Engineer: The target is a helicase ATP-binding domain-containing protein from Clytia hemisphaerica: RMEKFEESVRFACRHFEIEHFHDEQIECIRQFFAGKNVFCSVPTGFGKSLIYQSLPLIHDFMYESVPDKPVYSTILIISPLKALMADQMNTLQKQGFNAKILNCHTKLDDIITDEGGVAVSHLFCSPEVLDIPVWRNALSSQTFKENVIGVAIDEAHCIVEWGLDQNSQSNRNAFRKW

The starting antibody Fv, numbered sequentially along each chain, is: VH: QVQLVQSGAEVKKPGSSVKVSCKASGGIYFYRAVSWVRQAPGQGLEWMGWIRPFGSETNYAQKFQGRVIITADESSNTAYMELNSLKSEDTAVYYCAKRPDRYQKDSRYPYVHALLIWGQGTMVTVSS VL: DIVLTQTPLSLPVSLGDQASISCRSSQSYVDSKGYSYLHWYLQKPGQSPKLLIYKVSNRFSGVPDRFSGSGSGTDFTLKISRVEAEDLGVYFCSQLTSYAIYTFGAGTKLELK

Predicted structure:
């Protein structure tokens, strides 16, 4: 609902300690929750990452009363730079989020709960991790499909795709252009 | 670890009101709905309603509409349930309960749509 | 409003017996994915309710496998294959709807004969 969306944005502002999202950020977030794939071109400054970093919080607020939505949602964030991912993960952790980088050392038990949920809100990975069989299989699983609300591809611009179905194939194809 | 700590037992006369508090501790944010559920001695559980602290949205069970007022104070991480025009049949243990908030430091939370976190209960006795 | 009717209200058993508790909903509620949010709780004397079974048949973490849930539509059952002393208490079924309304059954007291 639009009323609940606006409330959720205000809640996110409080959580991230900002007065406002920029109009461009709000439009990207709104389009995402309308079920669209969103191309977010933010030419300079900060604010691109806030679009996708805010999505689990906004989702969980808006859909708290909707049982067929995940209790705790997850955004998958694909980034080519390990140092950037680590900085963003650390910042999110200071803000109270369970954020993790997915790599060959990550155990599936650190990510999936006993009740079939995804324990993290923000899951970062580099493109090559998508080719690791254990993670390809996990990302195709019902557990990830039900709990991962979208995929953010963070490059010179940001693409945020709704849902996870076909994301592993689509995302690998997109990354081949890079 | 998130805990819900309720105010102490109360003895009330018919026709009066009671206000029970429920303070969340060990968590970062107090934003997900807090439900109130009561249980008369030897009886079952009755859901009374919930409040979402951010924005103060409420939903009341039909049976209690007009007699119950649920409020929240985000600054103190506390929810309140006030029940007016008490009768002897309102004698019960009153619980607050909620789903875990995701944004808890360093915790893996059970991922179910159920009331998992319960307060210890507050006995309210209504007698003349 | 949805009403949950539990039977029996009291279930006397001997230790080692099988126990079966029924929960009937006045209306079928199933979400868009086909899930029913019908849960079972156990409340021991002096304690708050604890979750046993969620979404009809899924055991919550730490719940022994002697507990099982089943059912669909409006009829749901909790079974205990071999009752132990720690299983004594009051069992409640609960249903959650899309309007975030929780409904509880009246409870079934599992007690020794």
């Amino acid at each position: 609902r639009m009323e609940k969306f606006e409330e959720s944005v205000r809640f996110a502002c409080r959580h991230f300690e900002i007065e406002h999202f920029h109009d461009e950020q709000i439009e990207c977030i709104r389009q995402f929750f309308a079920g669209k794939n969103v191309f977010c071109s933010v030419p300079t400054g900060f604010g691109k990452s806030l679009i996708y970093q805010s999505l689990p919080l906004i989702h969980d607020f808006m859909y708290e009363s909707v049982p067929d939505k995940p209790v705790y949602s997850t955004i998958l964030i694909i980034s080519p730079l390990k140092a950037l991912m680590a900085d963003q993960m650390n910042t999110l952790q200071k803000q109270g989020f369970n954020a993790k980088i997915l790599n060959c050392h990550t155990k599936l038990d650190d990510i999936i709960t006993d009740e079939g949920g995804v324990a993290v809100s923000h899951l970062f990975c580099s493109p090559e991790v998508l080719d690791i069989p254990v993670w390809r299989n996990a990302l195709s699983s019902q557990t990830f499909k039900e709990n991962v609300i979208g995929v953010a591809i963070d490059e010179a611009h940001c693409i945020v795709e709704w849902g996870l179905d076909q994301n592993s194939q689509s995302n690998r194809n997109a990354f081949r252009k890079w | 670890q998130v805990q819900l700590v309720q105010s102490g037992a109360e003895v009330k006369k018919p026709g009066s009101s009671v206000k029970v508090s429920c303070k969340a501790s060990g968590g970062i944010y107090f934003y997900r709905a807090v439900s109130w559920v009561r249980q008369a001695p030897g009886q079952g559980l009755e859901w009374m309603g919930w409040i979402r602290p951010f924005g103060s949205e409420t939903n009341y069970a039909q049976k209690f509409q007009g007699r119950v007022i649920i409020t929240a104070d985000e600054s103190s991480n506390t929810a309140y349930m006030e029940l007016n025009s008490l009768k002897s049949e309102d004698t019960a243990v009153y619980y607050c309960a909620k789903r875990p908030d995701r944004y808890q430091k360093d915790s893996r939370y059970p991922y179910v749509h159920a009331l998992l976190i319960w307060g210890q209960g507050t006995m309210v006795t209504v007698s003349s | 409003d949805i009403v949950l009717t539990q039977t029996p209200l009291s279930l006397p058993v001997s230790l080692g017996d099988q126990a079966s508790i029924s929960c009937r909903s006045s209306q079928s509620y199933v979400d868009s994915k086909g899930y029913s949010y019908l849960h079972w709780y156990l409340q021991k004397p002096g304690q708050s309710p604890k979750l046993l079974i969620y979404k009809v048949s899924n055991r919550f973490s730490g719940v022994p496998d002697r507990f099982s849930g089943s059912g669909s539509g409006t009829d749901f059952t909790l079974k205990i294959s071999r009752v132990e002393a720690e299983d004594l208490g009051v069992y409640f079924c609960s249903q959650l709807t899309s309007y975030a309304i929780y409904t509880f059954g009246a409870g079934t007291k599992l007690e020794l004969k």

Where does it sit?

Analyst: It covers a helical patch around target Phe11 and Phe61, the loop from Glu64 to Tyr72, and another loop near Glu115. All structures and binding outcomes here are computed, not measured.

Engineer: Each step builds on the best design so far, the template. Do heavy-chain Arg52→Tyr and Tyr109→Met, with light-chain Tyr54→His, reduce affinity?

Analyst: Yes, predicted affinity falls. Arg52 in CDR-H2 pairs with target Glu64 in the template, which neutral tyrosine cannot do. The variant has no reliable pose, so that explanation is tentative.

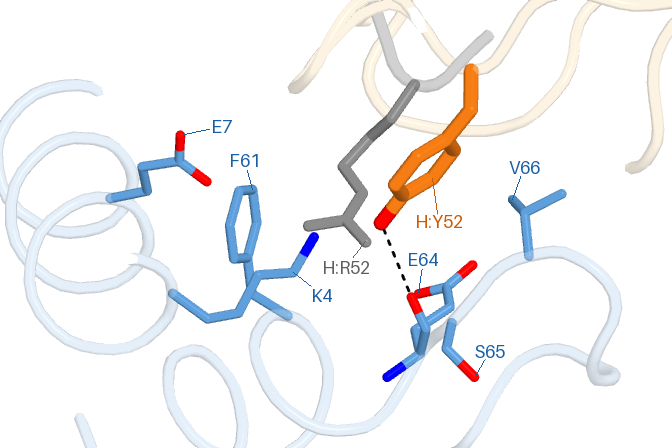
Heavy-chain Arg52→Tyr near target Phe61 and Glu64, with the old side chain gray, the new orange and target residues blue. In every panel, a dashed line is a polar contact in that particular model; the text goes by what most predictions agree on, which may be fewer bonds.

Engineer: Do heavy-chain Ile28→Leu and Arg102→Asn, with light-chain Ser98→His, improve, impair or maintain binding?

Analyst: They likely maintain it, and the template stays. Position 102 in CDR-H3 loses its hydrogen bond to target Ser73, apparently at little cost. The other two positions only graze the target.

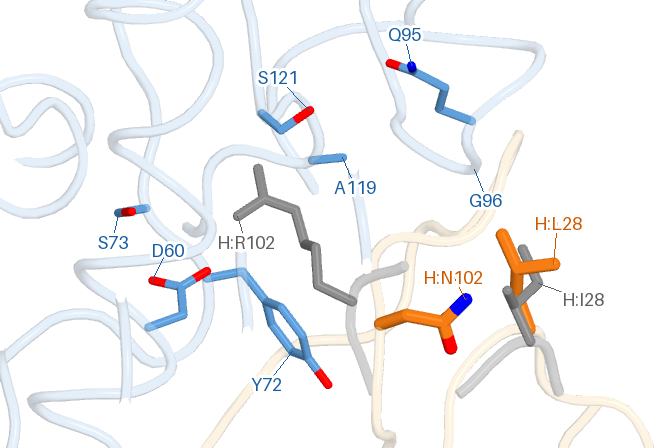
Heavy-chain Arg102→Asn and Ile28→Leu near target Tyr72, Ser73 and Gly96.

Engineer: Do heavy-chain Tyr29→Phe and Gly55→Tyr, with light-chain Lys33→Arg, make the binder less effective?

Analyst: Yes, far less, by prediction. In the template, Tyr29 touches target His15, Gly55 skims Glu7, and Lys33 bonds to Asp68's backbone. No dependable pose emerges to show what fails.

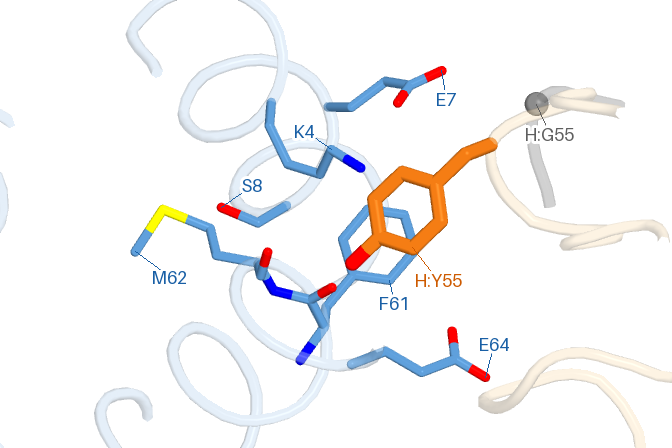
Heavy-chain Gly55→Tyr, overlaid on the template's pose, near target Glu7 and Phe61.

Engineer: How do heavy-chain Arg102→Tyr and Tyr111→Arg, with light-chain Ala100→Leu, affect the favourability of binding?

Analyst: It rises greatly in the prediction, and this becomes the template. In CDR-H3, Arg111 keeps tyrosine's contact with target Tyr72 and adds hydrogen bonds to Glu115, Val118 and Ala119. Leu100 in CDR-L3 rests against target Glu64 and Ser65, where alanine hardly reached. Both plausibly help, while Tyr102 merely brushes Tyr72.

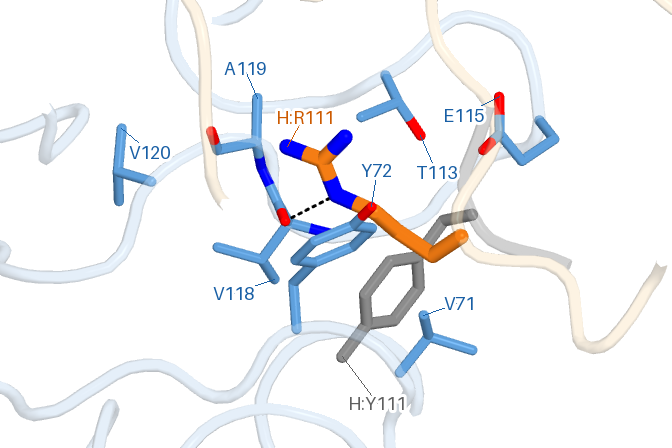
Heavy-chain Tyr111→Arg near target Tyr72, Glu115, Val118 and Ala119.

Engineer: Heavy-chain Arg32→His, Phe54→Val and Gly55→Asn: tighter, looser or the same?

Analyst: Predicted much looser. In CDR-H1, His32 loses arginine's bond to target Val71's backbone. In CDR-H2, the smaller Val54 gives up target Arg10 and Arg14. New hydrogen bonds to target Glu64 and Glu7 apparently cannot compensate.

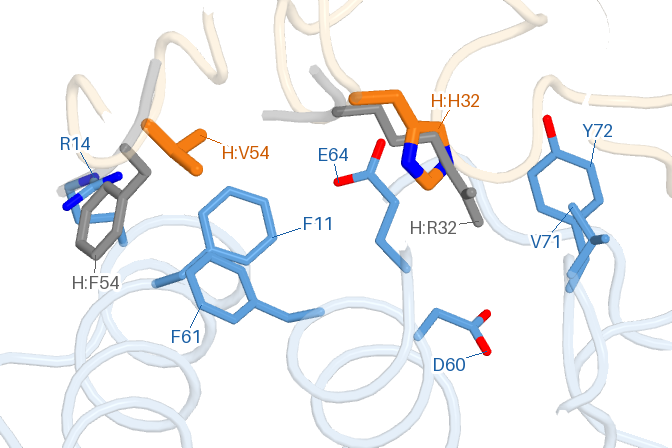
Heavy-chain Phe54→Val and Arg32→His near target Phe11, Phe61 and Glu64.

Engineer: Would heavy-chain Arg99→Ser and His113→Arg, with light-chain Ser98→Glu, hurt binding?

Analyst: No, they should help, and all three enter the template. In CDR-H3, His113 bonds to the backbone of target Pro67 and Lys69; Arg113 also reaches Tyr63, Glu64, Val66 and Pro70. Arginine's several donors suit a loop's carbonyls, perhaps outweighing Arg99's lost salt bridge to target Glu64. Glu98 remains peripheral.

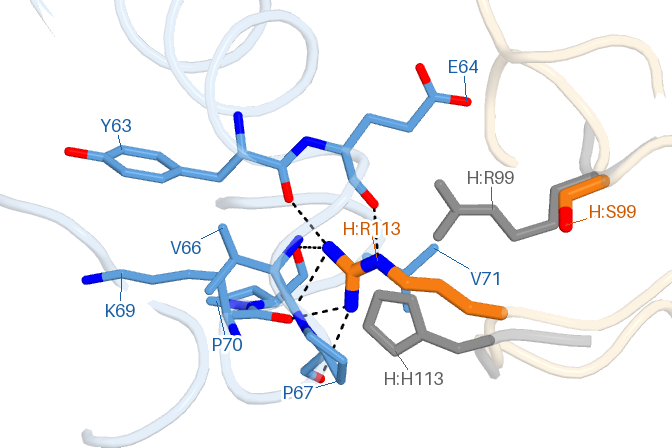
Heavy-chain His113→Arg and Arg99→Ser beside the target stretch from Tyr63 to Val71.

Engineer: Do heavy-chain Arg32→Phe and Phe54→Ser, with light-chain Leu100→Met, lower affinity?

Analyst: Yes, predicted affinity drops sharply. Phe32's ring cannot hydrogen-bond to target Val71, and little Ser54 loses Arg10. Met100 keeps leucine's contacts, making the heavy-chain mutations likelier causes.

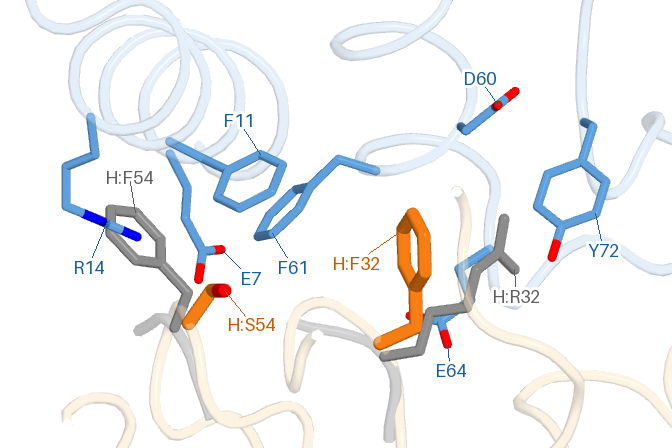
Heavy-chain Phe54→Ser and Arg32→Phe near target Phe11, Phe61 and Glu64.

Engineer: What is your estimate for heavy-chain Arg52→Ile, Tyr102→Arg and Arg113→His?

Analyst: They likely impair binding severely. Ile52 forfeits the salt bridge to target Glu64, and His113 keeps only the Glu64 bond from arginine's backbone network. Arg102 gains a salt bridge to target Asp60, seemingly too little in exchange.

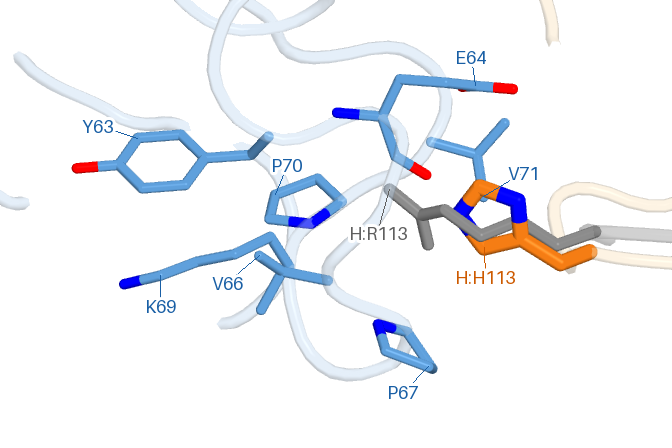
Heavy-chain Arg113→His near target Glu64, Pro67 and Val71.

Engineer: Is the binder less effective with heavy-chain Phe54→Trp and Gly55→Tyr, plus light-chain Tyr99→Leu?

Analyst: Yes, it is predicted to be far less effective. Yet Trp54 adds target Arg14, Tyr55 meets Glu7 and Phe61, and Leu99 keeps the backbone bond to Ser65. Heavy-chain Arg52 loses its packing against target Phe61, so crowding in CDR-H2 is possible.

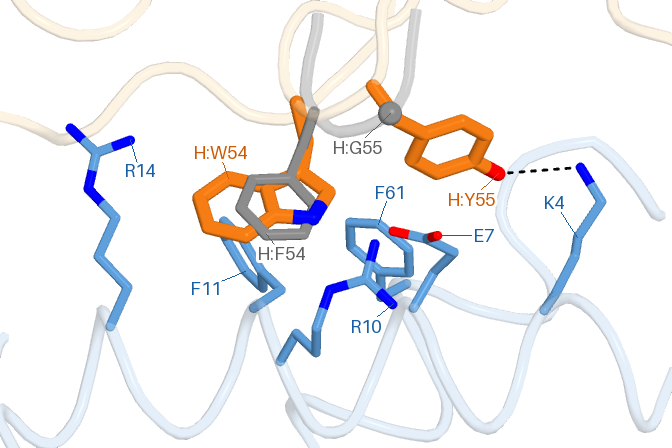
Heavy-chain Phe54→Trp and Gly55→Tyr near target Glu7, Phe11 and Phe61.

Engineer: How does favourability respond to heavy-chain Tyr31→Leu and Tyr102→Asn, with light-chain Leu100→Tyr?

Analyst: The computed favourability plunges. Leu31 in CDR-H1 still touches target Phe11, Asp60 and Phe61, Asn102 stays marginal, and Tyr100 swaps packing on Glu64 for a hydrogen bond. These modest changes do not explain so large a loss.

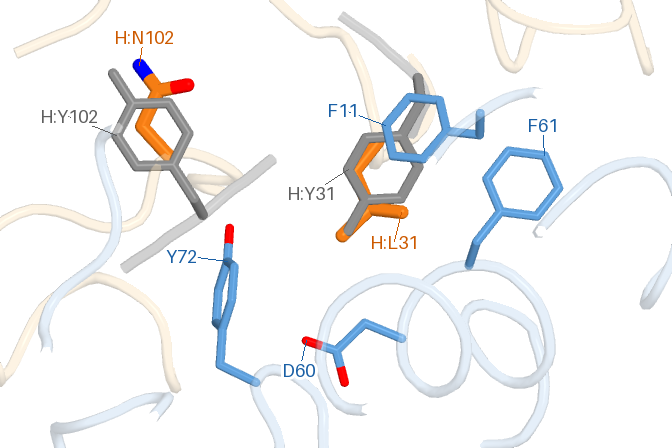
Heavy-chain Tyr31→Leu and Tyr102→Asn near target Phe11, Phe61 and Tyr72.

Engineer: Your verdict on heavy-chain Ala33→Pro, with light-chain Ser32→Tyr and Tyr35→Phe?

Analyst: Much looser, as modelled. Proline lacks the backbone NH that Ala33 can offer target Glu64, and heavy-chain Arg52's bridge to Glu64 also disappears. In CDR-L1, Tyr32 still bonds to target Asp68 and Phe35 just grazes Glu146, so proline is the main suspect.

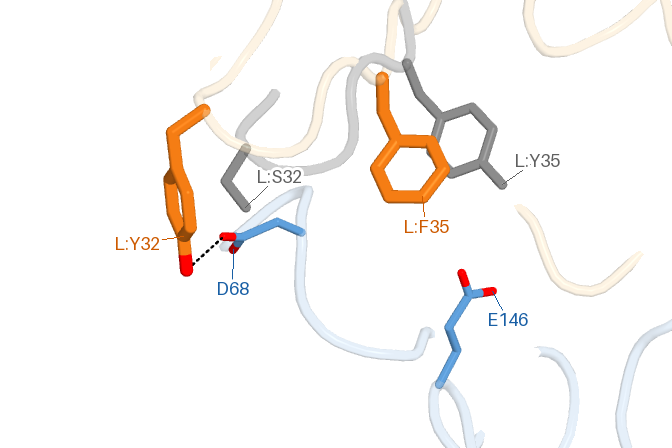
Light-chain Ser32→Tyr and Tyr35→Phe near target Asp68 and Glu146.

Engineer: Would heavy-chain Arg111→Tyr, with light-chain Thr97→Val and Leu100→Ala, hurt?

Analyst: Yes, they are predicted to hurt badly. Tyr111 retains only target Thr113, losing Tyr72, Glu115 and the Val118 backbone bond. Ala100 leaves the interface, and position 97 has no stable contact either way. This supports Arg111 and Leu100 as a pair without separating them.

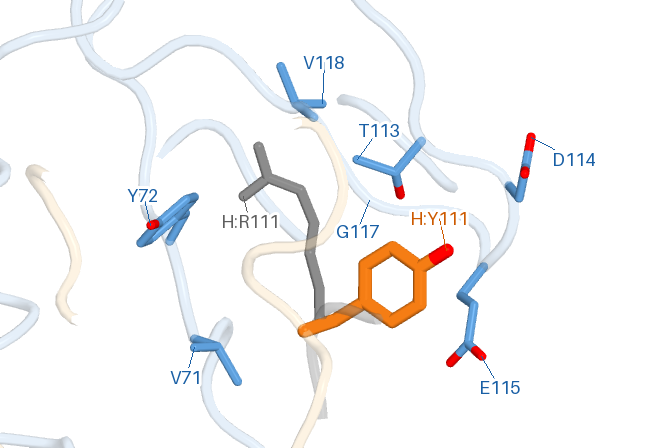
Heavy-chain Arg111→Tyr near target Tyr72, Thr113, Glu115 and Val118.

Engineer: Does affinity decrease with heavy-chain Phe54→Leu and Asp101→Glu, plus light-chain Ser32→Tyr?

Analyst: Yes, a large decrease is predicted. Leu54 loses target Arg10, Glu101 drifts from Tyr72, and Tyr32 touches Asp68 without serine's hydrogen bond. The whole pose shifts, obscuring the cause.

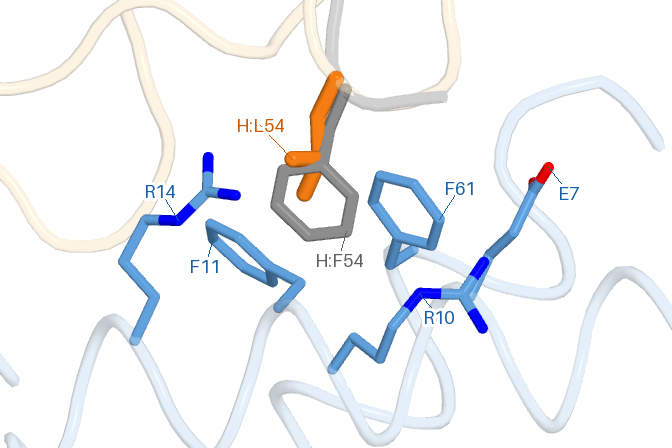
Heavy-chain Phe54→Leu near target Arg10, Phe11 and Phe61.

Engineer: Do heavy-chain Ile28→Val, with light-chain Tyr35→Ile and Tyr54→Gln, improve, impair or maintain binding?

Analyst: They likely impair it. The shorter Val28 in CDR-H1 loses target Gly96, which may matter. Both light-chain positions have little or no contact before or after.

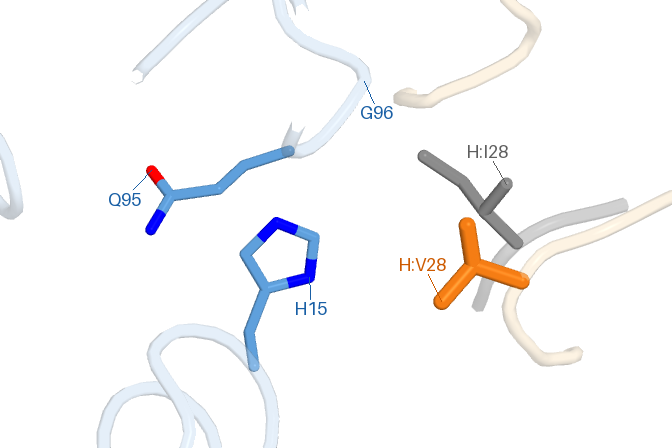
Heavy-chain Ile28→Val near target His15 and Gly96.

Engineer: Do heavy-chain Arg32→Lys, Arg52→Phe and Phe54→Glu leave a less effective binder?

Analyst: Yes, a far less effective one is expected. Lys32 keeps arginine's contacts and pairs with target Glu64, but Phe52 loses its own bridge there and its hold on Phe61. Glu54 pairs with target Arg14, yet puts charge against Phe11 and Phe61, which is probably costly.

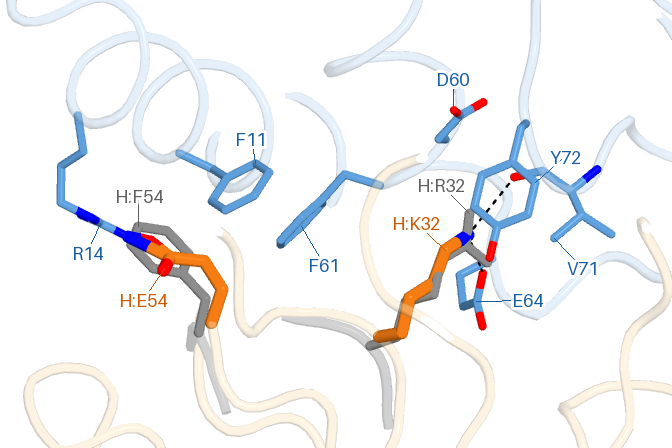
Heavy-chain Phe54→Glu and Arg32→Lys near target Phe11, Arg14 and Glu64.

Engineer: What happens to favourability with heavy-chain Tyr31→Asp and Arg32→Lys, plus light-chain Tyr37→Ala?

Analyst: It goes down in the prediction. Asp31 trades target Asp60 and Phe61 for polar bonds to Arg14 and His15. Lys32 loses the bond to target Val71 this time, and Ala37 in CDR-L1 abandons tyrosine's packing and hydrogen bond with Pro67.

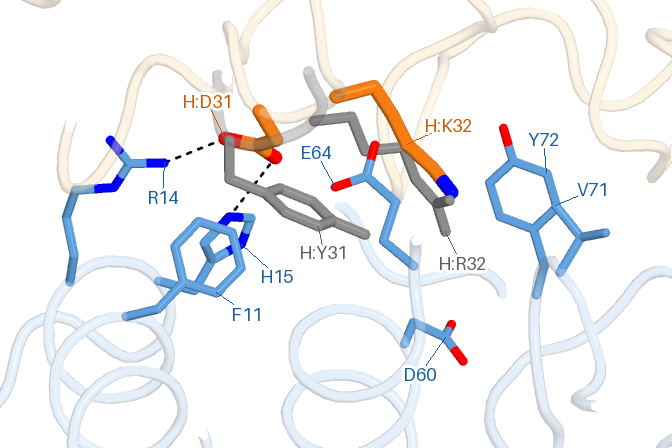
Heavy-chain Arg32→Lys and Tyr31→Asp near target Phe11, Arg14 and Val71.

Engineer: Which design comes out best?

Analyst: The template from the sixth step, confidently posed and predicted to bind far better than the start. It carries heavy-chain Arg99→Ser, Arg102→Tyr, Tyr111→Arg and His113→Arg, with light-chain Ser98→Glu and Ala100→Leu: VH: QVQLVQSGAEVKKPGSSVKVSCKASGGIYFYRAVSWVRQAPGQGLEWMGWIRPFGSETNYAQKFQGRVIITADESSNTAYMELNSLKSEDTAVYYCAKSPDYYQKDSRYPRVRALLIWGQGTMVTVSS VL: DIVLTQTPLSLPVSLGDQASISCRSSQSYVDSKGYSYLHWYLQKPGQSPKLLIYKVSNRFSGVPDRFSGSGSGTDFTLKISRVEAEDLGVYFCSQLTEYLIYTFGAGTKLELK

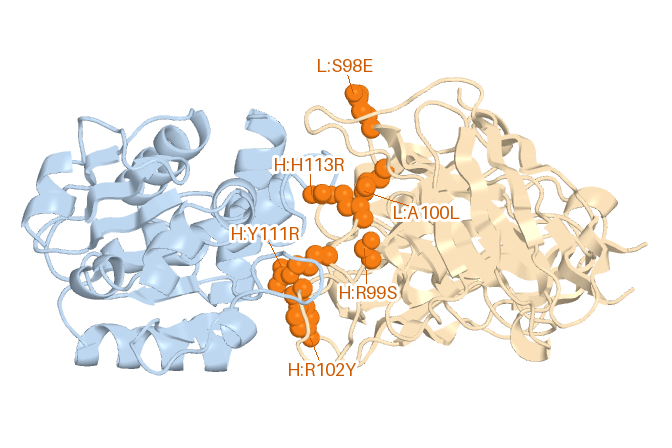
The final complex, with the target pale blue, the binder pale orange and mutated side chains as orange spheres.

Engineer: What does this target want from a binder?

Analyst: The predictions favor long hydrogen-bond donors along its loop backbones: heavy-chain Arg113 at target Tyr63 to Pro70, Arg111 at Val118, and Arg32 at Val71. Around target Glu64, they favor heavy-chain Arg52's charge, Ala33's backbone NH and light-chain Leu100's packing. Target Phe11 and Phe61 suit aromatic heavy-chain Tyr31 and Phe54, while Pro67 suits light-chain Tyr37.

They disfavor designs that replace heavy-chain Phe54, put bulk at heavy-chain 55 or proline at 33, or trade aromatic packing for salt bridges. Since mutations always come in groups, each single-position preference remains an inference.